User: How does an antibody grip a surface where short hydrophobic side chains sit among hydroxyls, charges and strand backbone? That is the problem at this site on a cupin domain-containing protein from Shewanella.

Target: MFRWFGYLPEGQWYDQTQHEWVMLLKGEVTLEFEQGDSVTLTPGDYLTIVPHQKHRVASTSKSSETLWLAVFYD

Starting Fv: VH: EVQLVESGGGLIQPGGSLRLSCVVSGFTISNYSISWIRQAPGKGLEWVSVIQIQGIIKYADSVKGRFTISRDSSQNTLYLQMNSLRAEDTAVYYCARYSSKSPAWGQGTLVTVSS VL: DIQMTQSPSPLSASVGDRVTITCQASQDIEYFLNWYQQKPGKAPKLLIHDADTLQAGVPSRFSGSGSGTDFTFTISSLQPEDIATYYCQQSLGFPRTFGGGTKVEIK

Folding the sequences together gives this model.
């Protein structure tokens, strides 16, 4: 399953029931988590978001399109 | 209280190797992005490397292939393995947590690369 | 890479003067810009993050403004303890990059 990360304002969060594995394919993106530190991804980077780990896209690259691959699983 | 303490600096000849350590306390190292930043004597700040959450690592082009950042979560310690050292690597090396909510820097360790 | 250009460098001013340091990014960095203070022999200290947000405990005479490519750091009334080198730093992309620094001295 493919899913978009959408921009959310500070203090607003995505919260989902599934595990999410995400890989950045193009661009740069900074993810912010409600608990813990932010992370900046460049192409080839990937990470896992566990169920109910609140997160948002804080920024994306200004110079080009941003392309992610997201896989959701139980 | 949050603390970062660097060690392992010293005098080394060009081509040599050195491993820097940064022992952290007051937080769990794997939950934060921790960077090495260096400053040559009388010069400005230069970012060197970062290890982010989930082990996502980045390097400055000037050190790629020569330096390796790593961490040991059981010891709450960050490392920088520096190989093939050059005179231009001479600097004070800081470890730093970049969190805008609770930034923290060590006091630095001096690396001198000289014949 | 995103280049950060600071001016002036160096800067001399009198106690009580308004001090302004500018920082220009080579591309749009939104407001992902930090200002650091470094006193001789010490590690840098973060004063301002996200262009205009003061860190806790930072005196109100310090301020930042700007977005996109042009940023300004201001000390409204220079104090003797403000003698330091000031750096801007972008936090949008990798590599993280710093401006060349502005050494502030008292006349």
């Amino acid at each position: 399953m493919f899913r978009w990360f959408g921009y959310l304002p500070e203090g607003q969060w995505y919260d989902q029931t599934q595990h999410e594995w995400v890989m950045l394919l193009k661009g740069e993106v900074t993810l912010e988590f409600e608990q813990g530190d932010s992370v900046t991804l460049t192409p080839g980077d990937y990470l896992t978001i566990v169920p109910h780990q609140k997160h948002r896209v804080a920024s994306t690259s200004k110079s080009s399109e941003t392309l992610w691959l997201a896989v959701f699983y139980d | 209280e949050v603390q970062l303490v660097e060690s392992g600096g010293g005098l080394i000849q060009p081509g040599g190797s050195l491993r820097l350590s940064c022992v952290v306390s007051g937080f769990t190292i794997s939950n934060y992005s921790i960077s090495w930043i260096r400053q040559a004597p009388g010069k400005g700040l230069e970012w060197v490397s970062v290890i982010q959450i989930q082990g996502i690592i980045k390097y400055a082009d000037s050190v790629k292939g020569r330096f390796t950042i790593s961490r040991d979560s059981s010891q709450n310690t960050l490392y920088l393995q520096m190989n093939s050292l050059r005179a231009e690597d001479t600097a004070v090396y800081y470890c730093a947590r970049y969190s805008s909510k609770s930034p923290a820097w060590g006091q630095g360790t001096l690396v001198t690369v000289s014949s | 890479d995103i280049q950060m250009t600071q001016s002036p460098s160096p800067l001399s001013a009198s106690v009580g003067d308004r001090v302004t340091i500018t920082c220009q990014a080579s591309q749009d960095i939104e407001y992902f810009l930090n200002w650091y203070q470094q006193k001789p022999g010490k590690a840098p200290k973060l004063l301002i993050h996200d262009a205009d947000t003061l860190q806790a405990g930072v005196p109100s005479r310090f301020s930042g403004s700007g977005s996109g490519t042009d940023f300004t750091f201001t000390i409204s009334s220079l104090q003797p303890e403000d003698i330091a080198t000031y750096y801007c730093q972008q936090s949008l992309g990798f590599p993280r990059t710093f401006g060349g620094g502005t050494k502030v001295e008292i006349k």

Advisor: It has to cover the nonpolar patches while giving buried polar groups a partner. All structures and binding outcomes here come from computation, not measurement. H: and L: mark the antibody's heavy and light chains, target residues have no prefix, and numbering is sequential along each chain. Each step is compared with the baseline, the best design so far.

User: Y to I at position H:32 with S to E at H:33: good idea or bad idea for binding?

Advisor: Bad idea; predicted binding drops. H:I32 only grazes D37, which the tyrosine rested against, while H:E33 keeps the backbone hydrogen bond there. H:R97 gains a salt bridge to D37, but H:Q52 and L:R96 lose their hydrogen bonds to T40, which may be the greater cost.

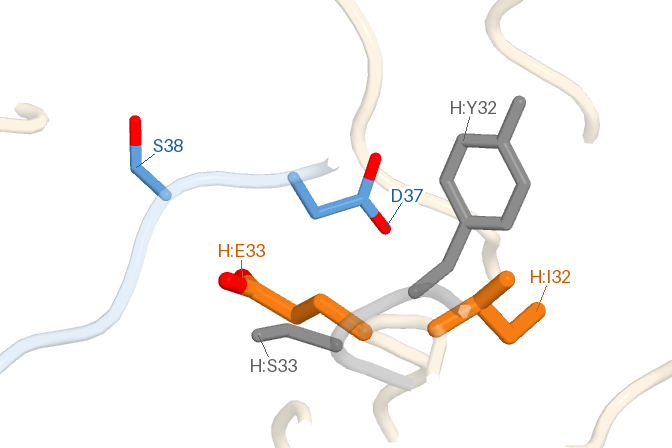
Y to I at H:32 and S to E at H:33 near D37 and S38, with old side chains gray, new ones orange and target residues blue. These views use one predicted model apiece and draw its polar contacts as dashes; the text counts only contacts that most of the models share.

User: Should I expect Y to Q at H:32 with I to Q at H:56 to leave binding intact?

Advisor: No, expect a change for the worse. The pose shifts, taking H:32 from D37 to T40, and the L:E30 salt bridge to K62 breaks. H:I56 lay against D45 and L47, whereas the polar glutamine just brushes G44.

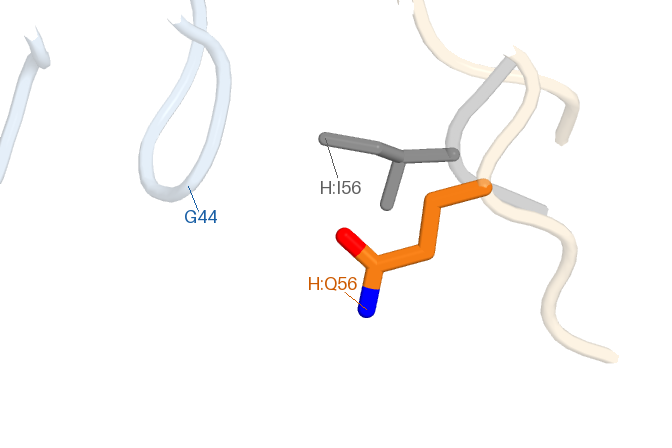
I to Q at H:56 near G44, with the old binder laid onto the new pose.

User: Is the interaction likely to be reinforced by Y to K at H:32, I to F at H:56 and L to Y at L:92?

Advisor: No, likely undermined. The antibody sits differently: H:K32 bonds to T40 and H:F56 meets Y46, leaving their former partners. L:Y92 has no lasting contact where leucine had glancing ones. No single substitution can be blamed.

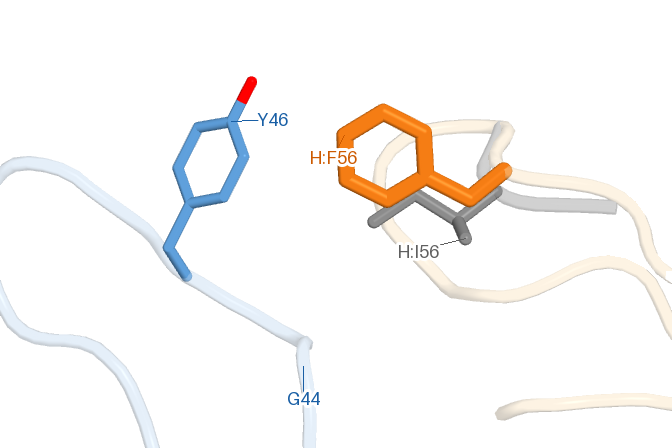
I to F at H:56 near G44 and Y46, with the old binder laid onto the new pose.

User: Is K to R at H:58 likely to be harmful?

Advisor: Yes, likely harmful. Lysine hydrogen-bonds to T42 and forms a salt bridge with D45, while arginine merely skims T40 and T42. The charge is the same, so the broad guanidinium probably fits poorly where the compact amine served both partners.

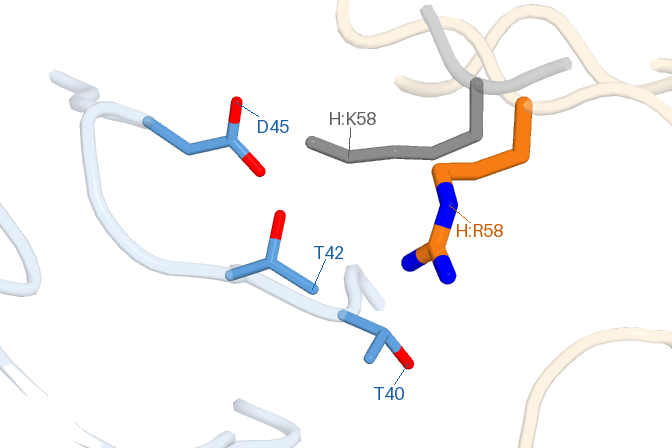
K to R at H:58 near T40, T42 and D45.

User: Would I to Y at H:56, F to G at L:94 and R to Y at L:96 be a downgrade?

Advisor: Yes, a predicted downgrade, in a different pose. H:Y56 gives up D45 and L47, L:G94 has no side chain to cover T40, and L:Y96 lacks arginine's bond to that threonine. Both chains lose their footing at once.

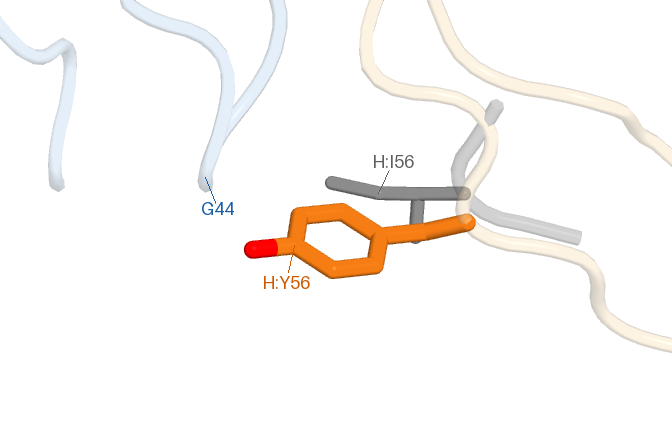
I to Y at H:56 near G44, with the old binder laid onto the new pose.

User: Y to I at H:32 alone: good idea or bad?

Advisor: Neither, really. Predicted binding holds steady. Isoleucine leans on D37 as tyrosine did, and H:R97 gains its salt bridge. This points to H:E33, alone or in combination, as the first step's problem, perhaps because it brings an acid near D37.

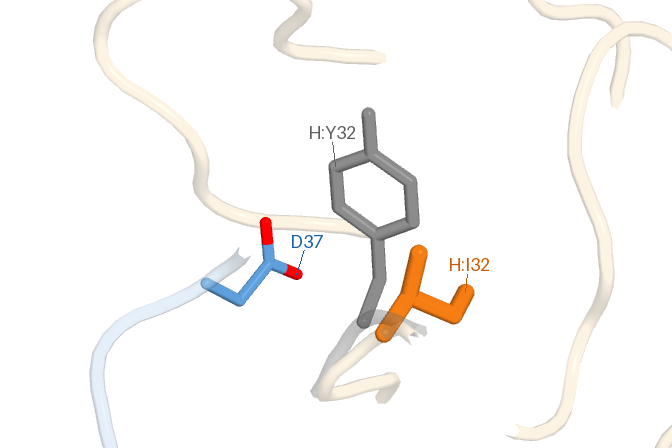
Y to I at H:32 beside D37.

User: Should I expect Y to K at H:32, I to F at H:53 and Q to I at H:54 to change binding?

Advisor: Yes, for the worse, in the prediction. H:K32 hardly reaches D37, though H:F53 keeps F33 and V39 and adds G36 and D37. H:I54 touches V39 and L47 but cannot make glutamine's hydrogen bond to the T48 backbone, and H:I56 leaves L47. Extra nonpolar contact apparently fails to cover these losses.

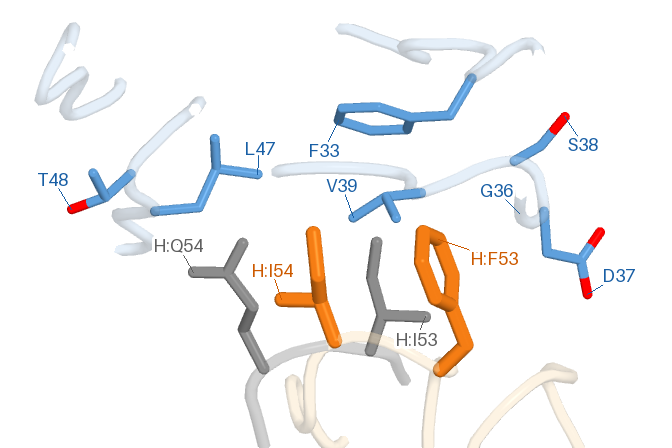
I to F at H:53 and Q to I at H:54 near F33, V39, L47 and T48.

User: Is the interaction likely to be reinforced by D to Q at L:28?

Advisor: No, likely left as is. Aspartate lay against K62 without a salt bridge, and glutamine makes only a faint contact. This charge seems dispensable, perhaps because L:E30 already pairs with the lysine.

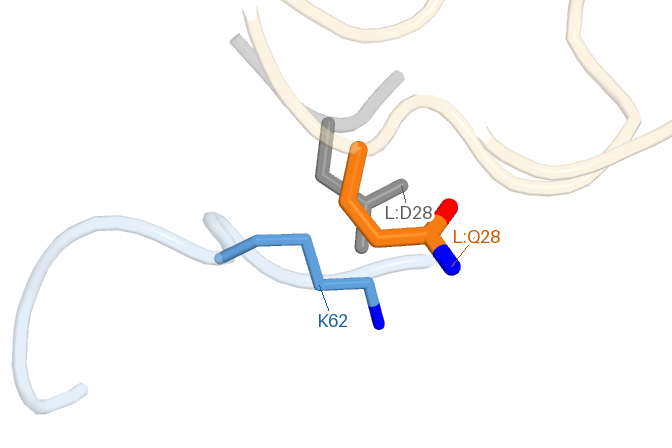
D to Q at L:28 beside K62.

User: Is Y to M at H:98 likely to be harmful?

Advisor: No, likely beneficial, and it enters the baseline. Neither residue holds a steady contact with the target, so the contacts do not explain the gain.

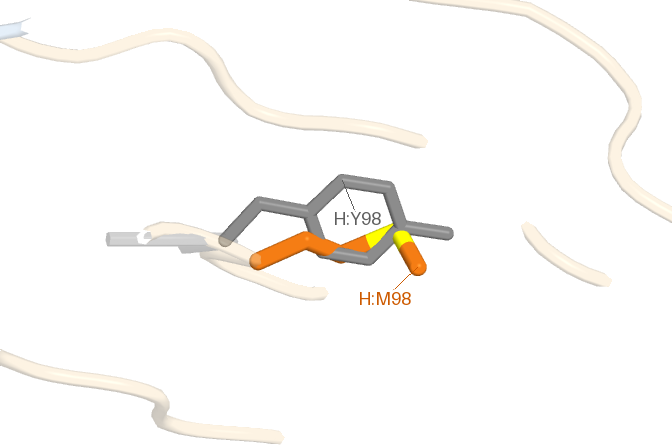
Y to M at H:98, with no target residue close enough to draw.

User: Should Q to R at H:52 with Q to N at H:54 be considered a downgrade?

Advisor: Yes, a modelled downgrade. The glutamines bonded to the backbone of T40 and T48. In a different pose, H:R52 reaches T42, P43 and D45, and H:N54 bonds to the Y46 backbone. The original side-chain lengths may be what holds this loop in register.

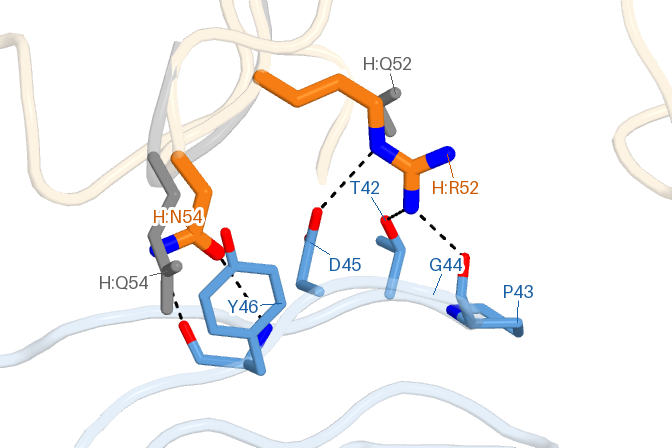
Q to R at H:52 and Q to N at H:54 near T42, D45 and Y46, with the old binder laid onto the new pose.

User: S to L at H:33, D to Y at L:28 and R to Y at L:96: good idea or bad?

Advisor: Bad idea; predicted binding drops sharply. The old residues met D37, K62 and T40 respectively. The variant has no reliable placement, so its contacts cannot tell us why.

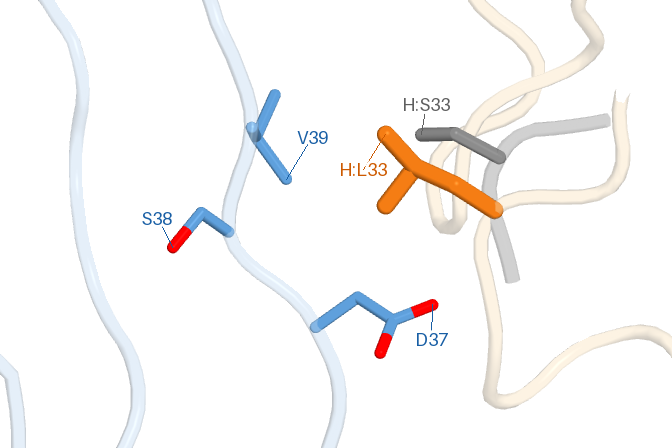
S to L at H:33 near D37, S38 and V39.

User: Should I expect I to T at H:34 with F to Y at L:32 to leave binding intact?

Advisor: No, expect it to weaken. H:34 has no stable target contact either way, and L:Y32 covers S59 as phenylalanine did. Yet L:F94 loses a backbone hydrogen bond to E28 and L:R96 its bond to T40, suggesting an indirect effect.

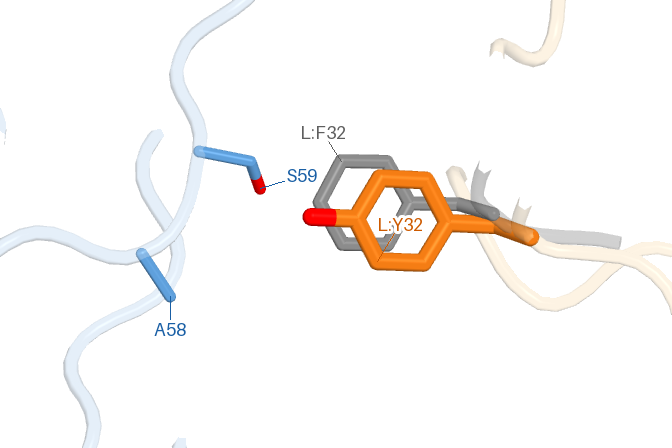
F to Y at L:32 beside A58 and S59.

User: Is the interaction likely to be reinforced by Q to R at H:52 with S to P at H:100?

Advisor: No, likely badly undermined, with no trustworthy pose. H:Q52 touched V39 and bonded to the T40 backbone, while H:S100 had no steady contact. Arginine may misfit, or proline may distort CDR-H3.

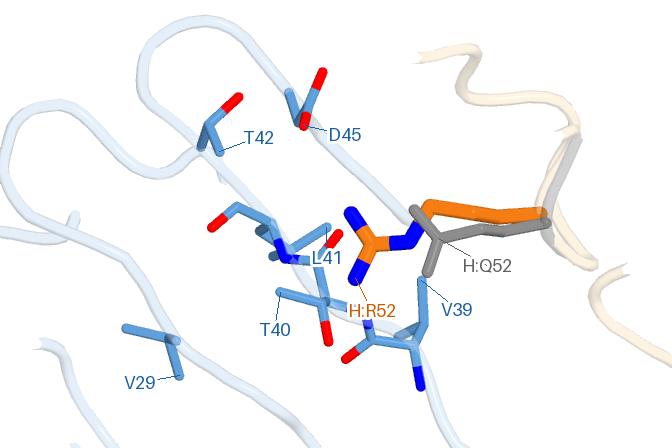
Q to R at H:52 near V39, T40 and D45, with the variant laid onto the earlier design's pose.

User: Is Y to G at H:32 likely to be harmful?

Advisor: No, likely neutral, so the baseline stays. Contact with D37 fades and H:I56 leaves L47, but H:R97 again pairs with D37. Removing the ring may trade packing for a salt bridge.

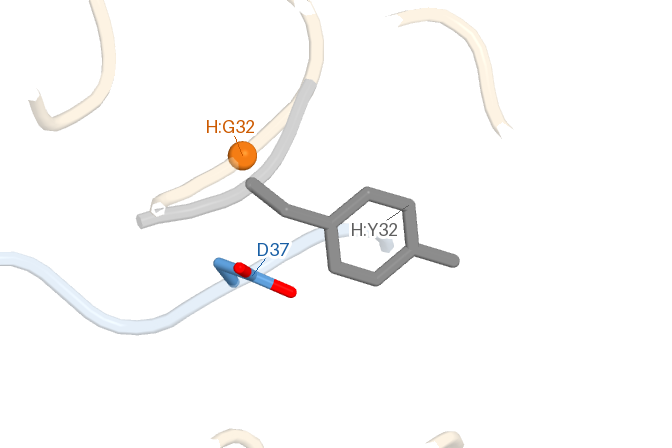
Y to G at H:32 beside D37.

User: Would G to S at L:93, F to V at L:94 and R to W at L:96 be a downgrade?

Advisor: No, a predicted upgrade, and all three join the baseline. L:S93 hydrogen-bonds to E28, which glycine only grazed. L:V94 keeps the backbone bond to E28 but leaves T40, and L:W96 lies against T40 in place of arginine's hydrogen bond. The smaller valine may make room for the indole, though the credit cannot be divided.

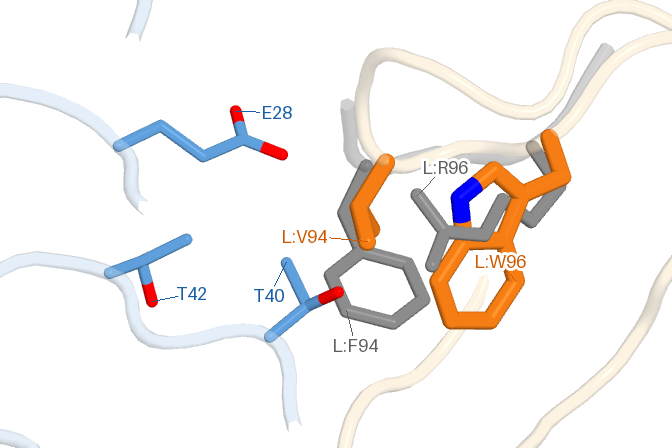
F to V at L:94 and R to W at L:96 near E28, T40 and T42.

User: Y to G at H:32 with L to Y at L:92: good idea or bad?

Advisor: Good idea; predicted affinity rises, and both are carried forward. Where leucine made glancing contacts, L:Y92 settles against S59 and K62 and bonds to the backbone of T60 and K62. H:G32 loosens from D37, and H:R97 pairs with it. Glycine alone was neutral on an earlier baseline, hinting that tyrosine helps, but it is never tested alone and found no partner in the third step's altered pose.

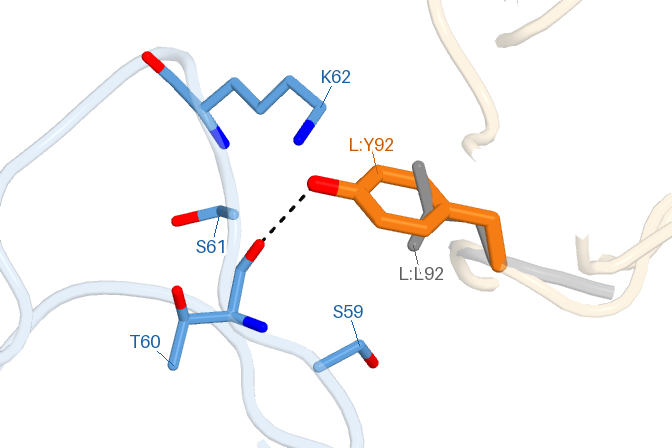
L to Y at L:92 beside S59, T60, S61 and K62.

User: Should I expect N to H at H:31, E to Q at L:30 and V to N at L:94 to change binding?

Advisor: Yes, expect it to be far weaker. H:31 stays out of steady contact and L:N94 keeps the backbone bond to E28, but neutral L:Q30 loses the salt bridge to K62. L:D28 and L:Y92 also stop pressing against K62, and L:S93 releases E28. The lost charge is a plausible cause, though not isolated.

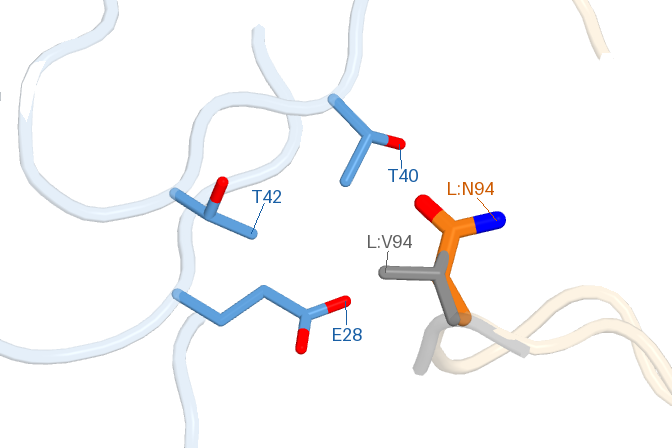
V to N at L:94 near E28, T40 and T42.

User: Is the interaction likely to be reinforced by I to M at H:53?

Advisor: No, likely left as is, and isoleucine stays. Methionine covers F33 and V39 too, so this patch seems to accept either aliphatic shape.

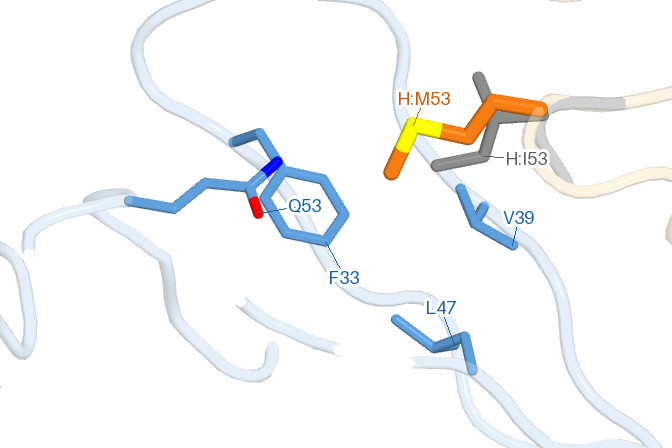
I to M at H:53 near F33, V39 and L47.

User: Which design comes out best, and what does this target want?

Advisor: The best carries H:G32, H:M98, L:Y92, L:S93, L:V94 and L:W96. It has a confidently modelled interface and far better predicted binding than the start.

Best design: VH: EVQLVESGGGLIQPGGSLRLSCVVSGFTISNGSISWIRQAPGKGLEWVSVIQIQGIIKYADSVKGRFTISRDSSQNTLYLQMNSLRAEDTAVYYCARMSSKSPAWGQGTLVTVSS VL: DIQMTQSPSPLSASVGDRVTITCQASQDIEYFLNWYQQKPGKAPKLLIHDADTLQAGVPSRFSGSGSGTDFTFTISSLQPEDIATYYCQQSYSVPWTFGGGTKVEIK

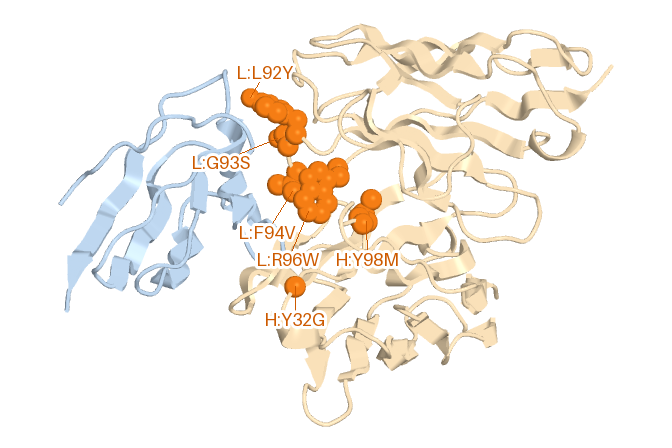
The final complex, with the target pale blue, the binder pale orange and side chains that differ from the start as orange spheres.

In CDR-H2, the predictions favor glutamines at H:52 and H:54 for the backbone of T40 and T48, and lysine at H:58 for T42 and D45. Aliphatic side chains suit H:53, against F33 and V39, and H:56, against V39, L41 and D45. For D37 they favor a small H:S33 and a basic H:R97.

On the light chain, they favor an acid at L:30 for K62, aromatics at L:32 and L:92 around S59, and L:S93 for E28, alongside L:V94 and L:W96. H:32 and L:28 tolerate some change.

They argue against arginine at H:58. Less certainly, since these came with other substitutions, they suggest avoiding arginine at H:52, larger residues at H:33, glutamine or aromatics at H:56, and loss of the charge at L:30.